Designing a Minibinder for a Bacterial Succinyl-Transferase Hexapeptide Repeat

A phenylalanine on a short helix is the landmark of this site on the target, a bacterial succinyl-transferase hexapeptide repeat protein. Around it lie methionines, an arginine and a serine-bearing loop, all facing two helices of a 63-residue minibinder. Every structure and binding effect described here comes from computation rather than laboratory measurement.

Target sequence: MTNKIIPRKYNLSRIRAKFFSCLARKMPFIPGEMRAMIHSFTGVKFESASKTFVGEDVYFDSVRPQLITVGKGSRITEGAKILTHFLDQNFPDCSHFYEGSVSIGKDVFIGINVVIASPVSIGDGAIVGANAVVTKDIPANEVWGGIPAKFISNRESPVPV

Starting binder sequence: SMKELIDAALSDMIRVAEGHLAEFQADEKNTSDKDLKAKYKMYIAFDKMMLRLFRRARRKVRQ

Structure prediction before any mutation:
């Protein structure tokens, strides 16, 4: 995980990401797979947009969207927030941030209003319960939930890994 | 330069959209479900519109 101090800047990459993020999050009457396609124009990496569901008002961090990968068959439901820059707690003020990757595997279910609050890898077939705050890697085919998210059970119908 | 940055962003989005188009066209061709075909045709139409816009913009930047 790479730690960096990231100053706020407006540049072309940020403008591109903000425009398509806003379009994908707020445009009514579009299917979740079309929403994934629009998010991909920000730089977020989808293995297969047409086979990925992204709900309304899902936020992918516009600072480094290319650090986010999403496997096909995954469903990221309404209101989820996936971050790539995080507060560096080693500083007494709240002015220092670091960045890191978020990897969401294949056939993952991300519940409503989940927050990915750390650089993590979420394994294939994992299920993250609604309103969870994910701070640690989640192994394949496990069900996690809560604040912070913790193991609940194994997925009843696991996907091949 | 600003022109080079804009060209690179447009080229990246064109590559993404071209990948989408190839995928959607294959999916539309490989399904017999009428509702699913209609859905893929909508994705294709939107993606073609985006490609047209990105390509037009890139041509203007390169002039």

Each variant alters the binder and is compared with the baseline, the best design up to that point.

The change p.Asp12Trp replaces an aspartate on the binder's first helix that forms a salt bridge with target Arg16. Placed in the baseline, it shifts predicted binding very unfavorably. The tryptophan lies against target Arg16, Phe41 and Gly43, while binder His20 and Met50 lose contact with Phe41. The bulky ring probably disturbs neighboring packing as well as removing a charge pair.

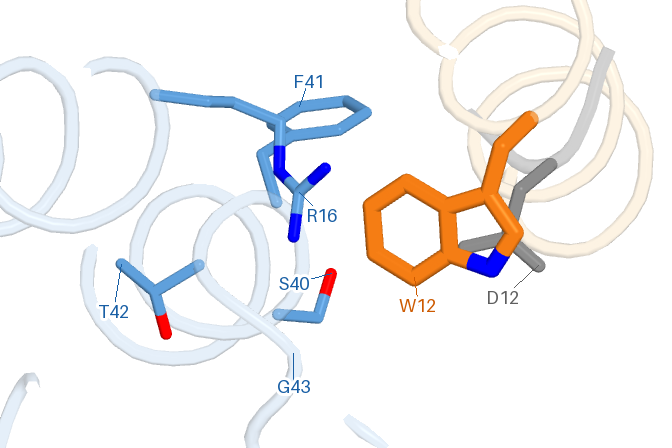
The change p.Asp12Trp near target Arg16, Phe41 and Gly43, with the old side chain gray, the new one orange and target residues blue. Each close-up shows one of several predicted models, with close polar atoms joined by dashes; the discussion ignores those that don't recur across predictions.

Binder Val16, one turn along, rests on target Ser40 and Phe41. With p.Val16Glu in place, predicted binding is weaker than for the baseline. The glutamate still meets Phe41 but leaves Ser40. A carboxylate is costly to strip of water, and an aromatic neighbor probably offers little compensation.

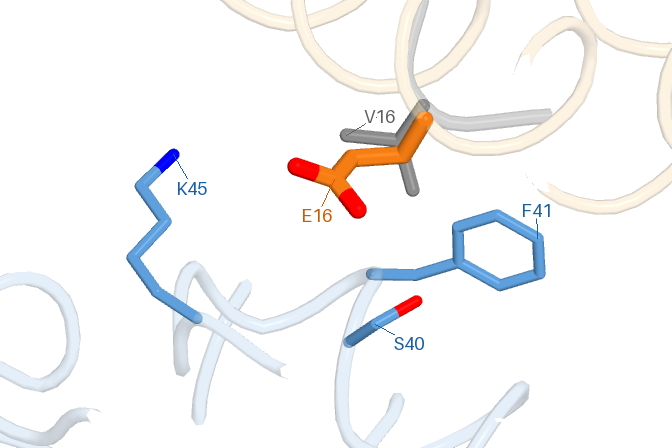
The change p.Val16Glu near target Ser40 and Phe41.

Binder Asp27 hydrogen-bonds to target Ser50 and pairs with target Lys51. In the p.Asp27Trp variant, predicted recognition of the target is much poorer. The model cannot place the binder reliably, so new contacts are unknown, but a large, uncharged ring plausibly suits this polar loop badly.

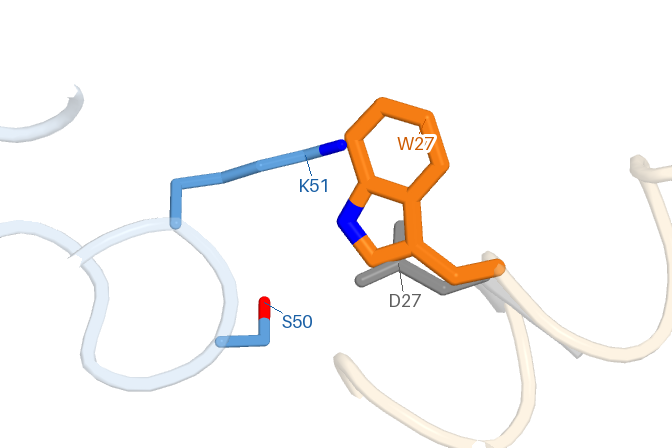
The change p.Asp27Trp near target Ser50 and Lys51.

The next variant combines p.His20Asn, p.Glu23Leu and p.Phe24Trp. In the baseline, His20 contacts target Met37 and Phe41 and hydrogen-bonds to Ser40; Glu23 hydrogen-bonds to target Ser48 and Ser50; and Phe24 lies against target Met37 and Ser50. The variant is predicted to perform far worse. Asn20 only grazes the target, and Leu23 touches Ser48 without hydrogen bonding, although Trp24 keeps its neighbors and gains a bond to Ser50. The lost polar contacts may matter, but no single change can be blamed.

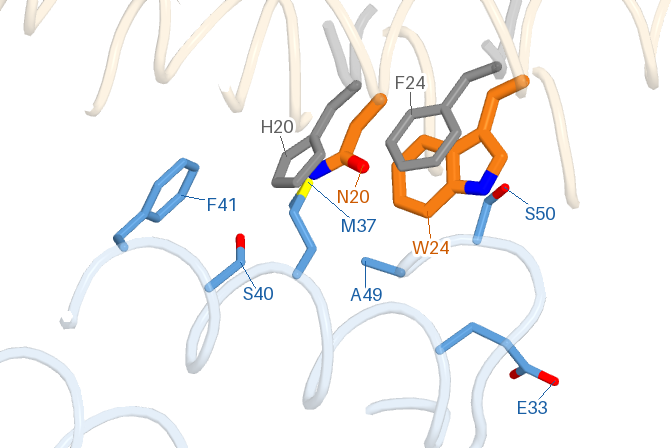
The changes p.His20Asn and p.Phe24Trp near target Met37, Ser40, Phe41 and Ser50.

Another combination, p.His20Tyr, p.Asp27Gln and p.Asp47Val, revisits His20 and Asp27 and replaces a second-helix aspartate that touches target Met37. Together they shift predicted binding unfavorably. Tyr20 bonds to the backbone of target Met37 instead of to Ser40, Gln27 only brushes target Ser50 and Lys51, and Val47 stays on Met37. Binder Lys39 gains a salt bridge with target Glu33, which apparently cannot offset the losses.

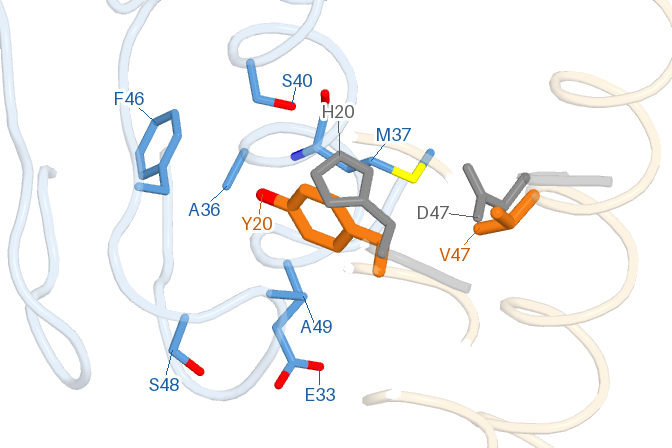
The changes p.His20Tyr and p.Asp47Val near target Glu33, Met37, Ser40 and Ala49.

The changes p.Val16Ile, p.Phe24Ser and p.Phe54Asp alter the valine on target Ser40 and Phe41, the ring on target Met37 and Ser50, and a ring on target Phe20 and Phe41. With all three in place, predicted binding is about the same as for the baseline. Ile16 keeps the valine's contacts, Ser24 scarcely reaches Ser50, and Asp54 has no stable partner. Binder Tyr43 and Phe46 gain contact with target Ser50 and Phe41, respectively. Either the two rings contribute little or other adjustments mask their loss.

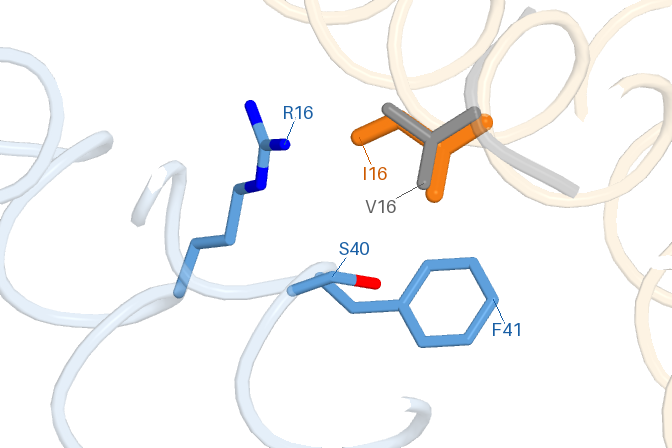
The change p.Val16Ile near target Arg16, Ser40 and Phe41.

The variant carrying p.Leu5Ile, p.Asp12Ser and p.Asp27Ser alters a leucine that grazes target Leu12 and the aspartates paired with target Arg16 and Lys51. Its predicted recognition of the target is much poorer, and no dependable pose emerges. Removing both salt bridges is a likely cause, though the changes are not tested separately.

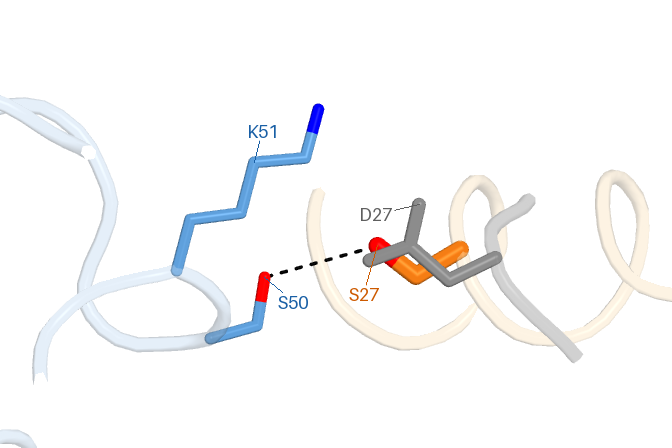
The change p.Asp27Ser near target Ser50 and Lys51.

The change p.Phe46Tyr adds a hydroxyl to a binder ring nestled among target Met34, Met37 and Ile38. This variant is predicted to perform far worse than the baseline, and its position on the target becomes uncertain. The hydrophobic patch probably has neither room nor a hydrogen-bonding partner for the extra group.

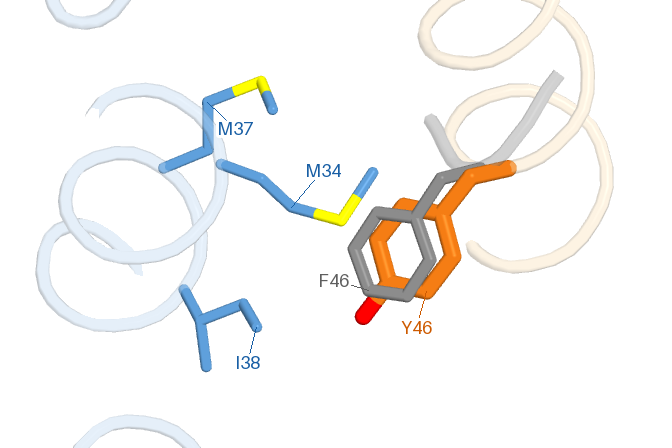
The change p.Phe46Tyr near target Met34, Met37 and Ile38.

Binder Met42, a turn earlier, lies against target Pro31 and Met34. Placed in the baseline, p.Met42Glu leaves predicted binding about where it was. The glutamate only skims Met34, suggesting that the methionine's packing adds little and that a charge here can stay in water.

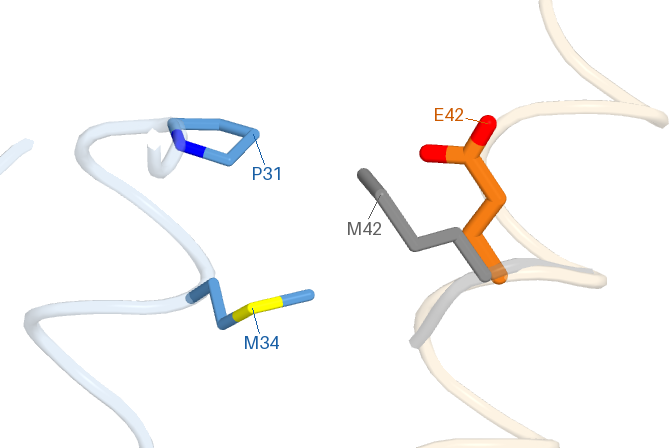
The change p.Met42Glu near target Pro31 and Met34.

The changes p.Ala9Pro, p.Met13Phe and p.Glu23Asp fall on the first helix. Ala9 grazes target Leu12 and Arg16, Met13 contacts target Arg16, Phe20 and Phe41, and Glu23 bonds to the target's loop serines. With these changes in place, predicted binding is much weaker, and the complex cannot be modelled with confidence. Proline may distort the helix, phenylalanine may crowd its neighbors, and aspartate may fall short of the loop; their effects cannot be separated.

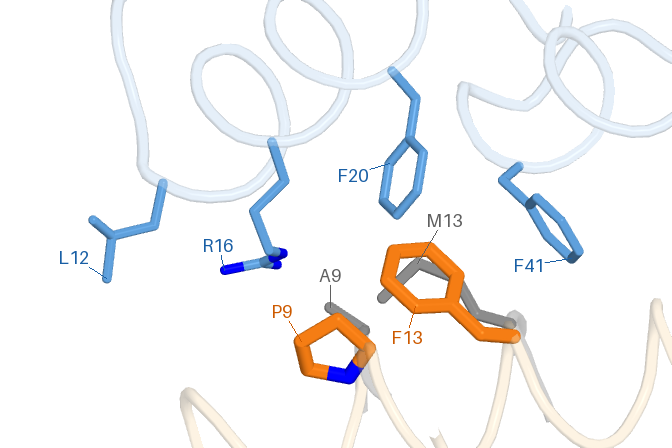
The changes p.Ala9Pro and p.Met13Phe near target Leu12, Arg16, Phe20 and Phe41.

The change p.Met42Gln puts a neutral amide in place of the methionine on target Pro31 and Met34. In this variant, predicted recognition of the target is intact. Gln42 makes no lasting contact, and binder Tyr43 loses its hydrogen bond to target Glu33. Neither interaction appears essential.

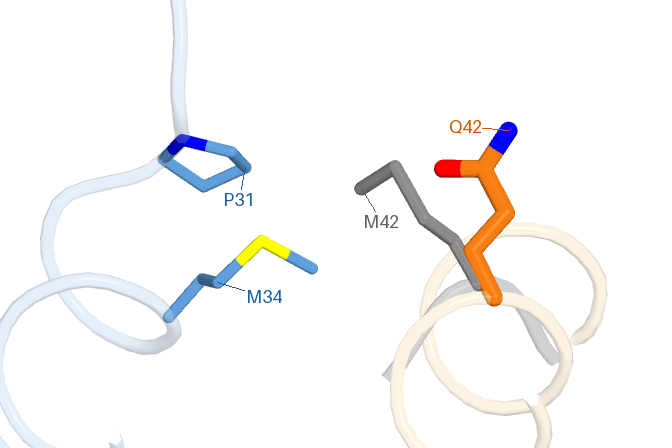
The change p.Met42Gln near target Pro31 and Met34.

The change p.Ala9Glu lengthens a binder side chain that only just reaches target Leu12 and Arg16. The variant is predicted to perform far better than the baseline and takes its place. Glu9 hydrogen-bonds to target Ser13 and forms a salt bridge with Arg16, which binder Asp12 also engages. These additions probably outweigh the contacts lost between binder Ile6 and target Leu12 and between binder Met13 and target Phe41.

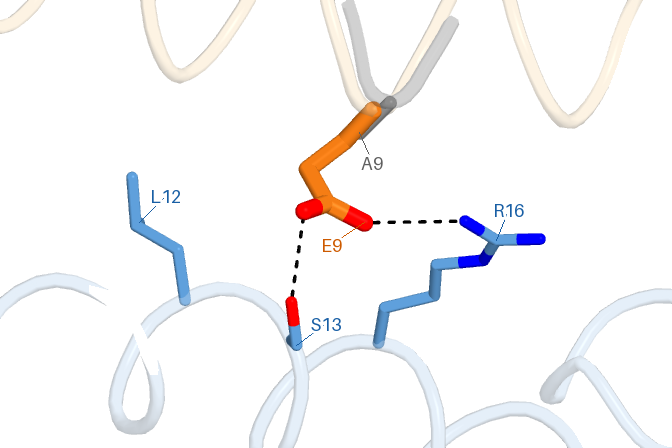
The change p.Ala9Glu near target Leu12, Ser13 and Arg16.

The change p.Glu9Arg reverses the charge that now meets target Ser13 and Arg16. Placed in the baseline, it shifts predicted binding very unfavorably and leaves no trustworthy pose. Repulsion between the arginines is the likely reason, consistent with a preference for an acid here.

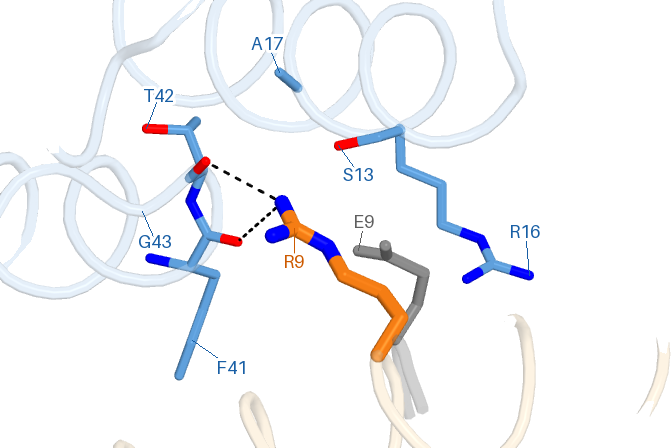
The change p.Glu9Arg near target Ser13 and Arg16.

The changes p.Asp12Glu, p.Phe24Lys and p.Met42Phe replace residues that contact, respectively, target Arg16, Met37 and Ser50, and Pro31. With them in place, predicted binding is much weaker than for the baseline. Glu12 touches Arg16 without a salt bridge, Lys24 hydrogen-bonds to Ser50, and Phe42 meets target Met34. Binder Phe46 also loses target Met37. The missing charge pair and a positive charge near target Lys51 are both possible causes.

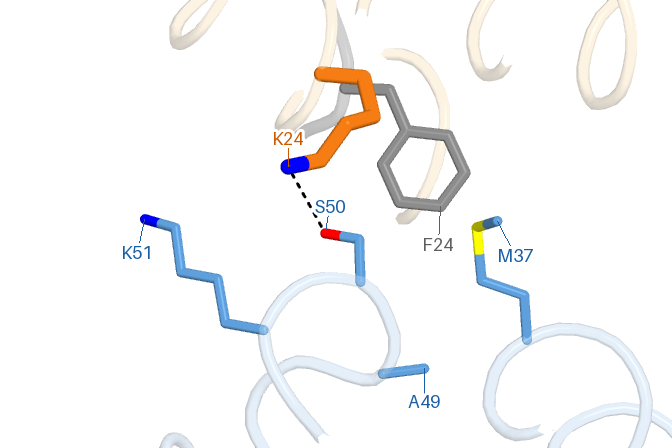
The change p.Phe24Lys near target Met37, Ser50 and Lys51.

The change p.Phe24Pro removes the ring on target Met37 and Ser50 by itself. Predicted recognition of the target is much poorer, with no reliable placement of the binder. Because serine is tolerated here in an earlier combination, proline's disruption of the helix is a likelier explanation than loss of the ring.

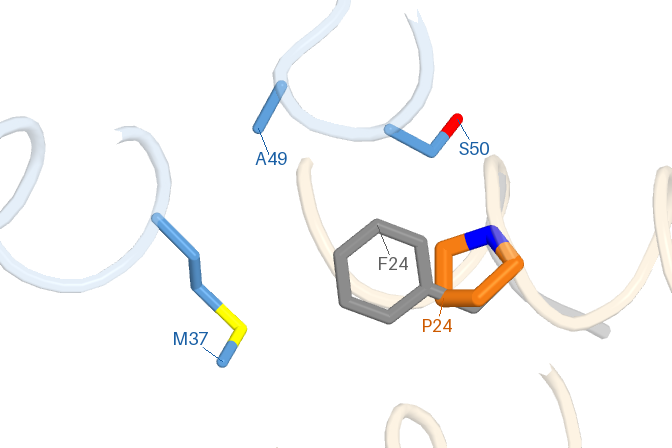
The change p.Phe24Pro, overlaid on the earlier design's pose, near target Met37, Ala49 and Ser50.

The next variant combines p.Leu5Glu, p.Tyr43Phe and p.Asp47Gly. In the baseline, Leu5 rests on target Leu12, Tyr43 lies against target Glu33 and Met34, and Asp47 grazes target Met37 and Phe41. The variant is predicted to perform better, and all three changes enter the baseline. Glu5 and Gly47 make little or no contact, while Phe43 extends to target Pro31, Met37 and Ser50. Binder Met13 regains target Phe41, and binder Lys39 pairs with target Glu33. Removing a hydroxyl and a carboxylate near the methionines may allow closer packing, but the credit belongs to the set.

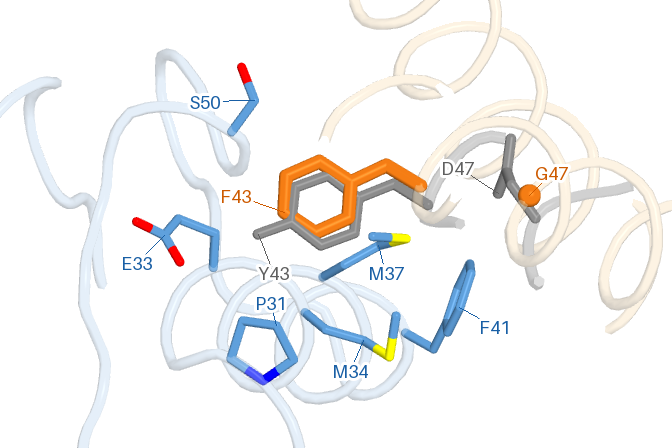
The changes p.Tyr43Phe and p.Asp47Gly near target Pro31, Glu33, Met34 and Met37.

The change p.Phe43Trp enlarges the ring that spans target Pro31, Glu33, Met34, Met37 and Ser50. Placed in the baseline, it shifts predicted binding unfavorably. Trp43 keeps these neighbors except Pro31, but binder Met42 loses its packing and binder Lys39 its salt bridge. Although binder Glu23 gains a pairing with target Lys51, the larger ring probably pushes this part of the helix away.

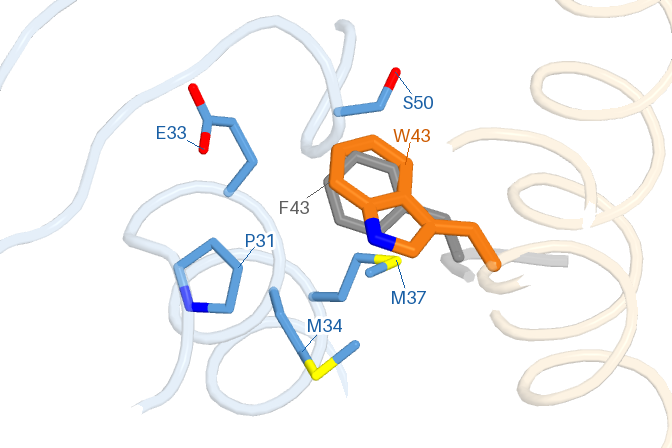
The change p.Phe43Trp near target Pro31, Glu33, Met34 and Met37.

The change p.Phe24Asn substitutes a small amide for the ring on target Met37 and Ser50. With it in place, predicted binding is stronger, and the variant becomes the baseline. Asn24 hydrogen-bonds to Ser50, while binder Asp27 gives up its own bond to that serine. Trp24 and Lys24 also bond to Ser50 in combinations that fare badly, so the benefit may depend on a compact, neutral side chain.

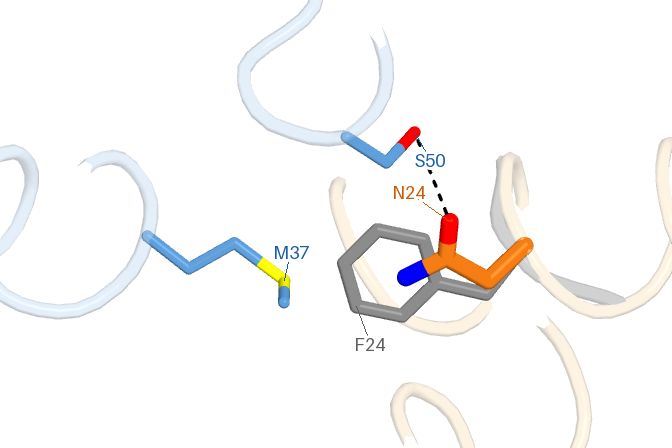
The change p.Phe24Asn near target Met37 and Ser50.

The change p.Phe43Leu puts an aliphatic side chain in place of the ring reaching from target Pro31 to Ser50. Predicted recognition of the target is intact, and the baseline keeps its phenylalanine. Leu43 retains every neighbor except Pro31, suggesting that moderate hydrophobic bulk matters more than aromaticity.

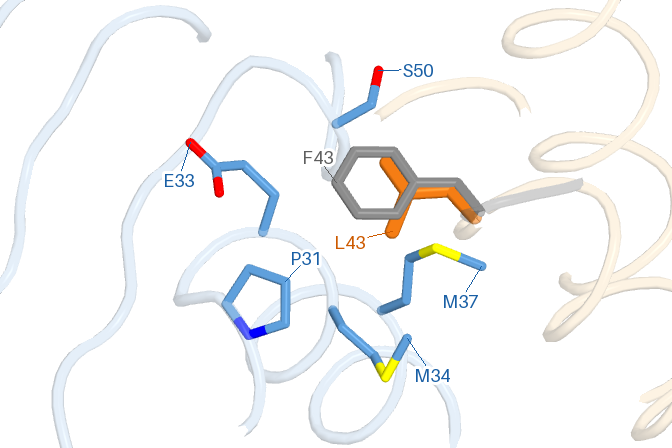
The change p.Phe43Leu near target Glu33, Met34, Met37 and Ser50.

The best design overall carries p.Leu5Glu, p.Ala9Glu, p.Phe24Asn, p.Tyr43Phe and p.Asp47Gly. It is predicted to bind far better than the starting design, and its interface is modelled with confidence.

Final binder sequence: SMKEEIDAELSDMIRVAEGHLAENQADEKNTSDKDLKAKYKMFIAFGKMMLRLFRRARRKVRQ

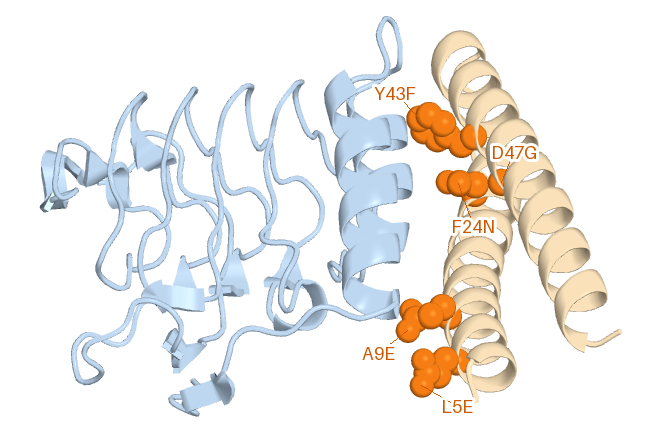
The final complex, with the target pale blue, the binder pale orange and side chains that differ from the start shown as orange spheres.

The predictions favor a hydrophobic center flanked by acids. At one end, binder Glu9 and Asp12 engage target Arg16. At the other, binder Glu23 and Asp27 pair with target Lys51, and a compact amide at binder position 24 bonds to target Ser50. In the center, the target's methionine patch favors phenylalanine at binder position 46 and phenylalanine or leucine at 43, while target Phe41 favors valine or possibly isoleucine at 16. Binder Met13 and His20 also line this surface, though neither is changed alone. Binder position 42 tolerates polar residues.

The predictions disfavor a positive charge at binder position 9, an acid at 16, a hydroxyl on the ring at 46, tryptophan at 12, 27 or 43, and proline within the first helix.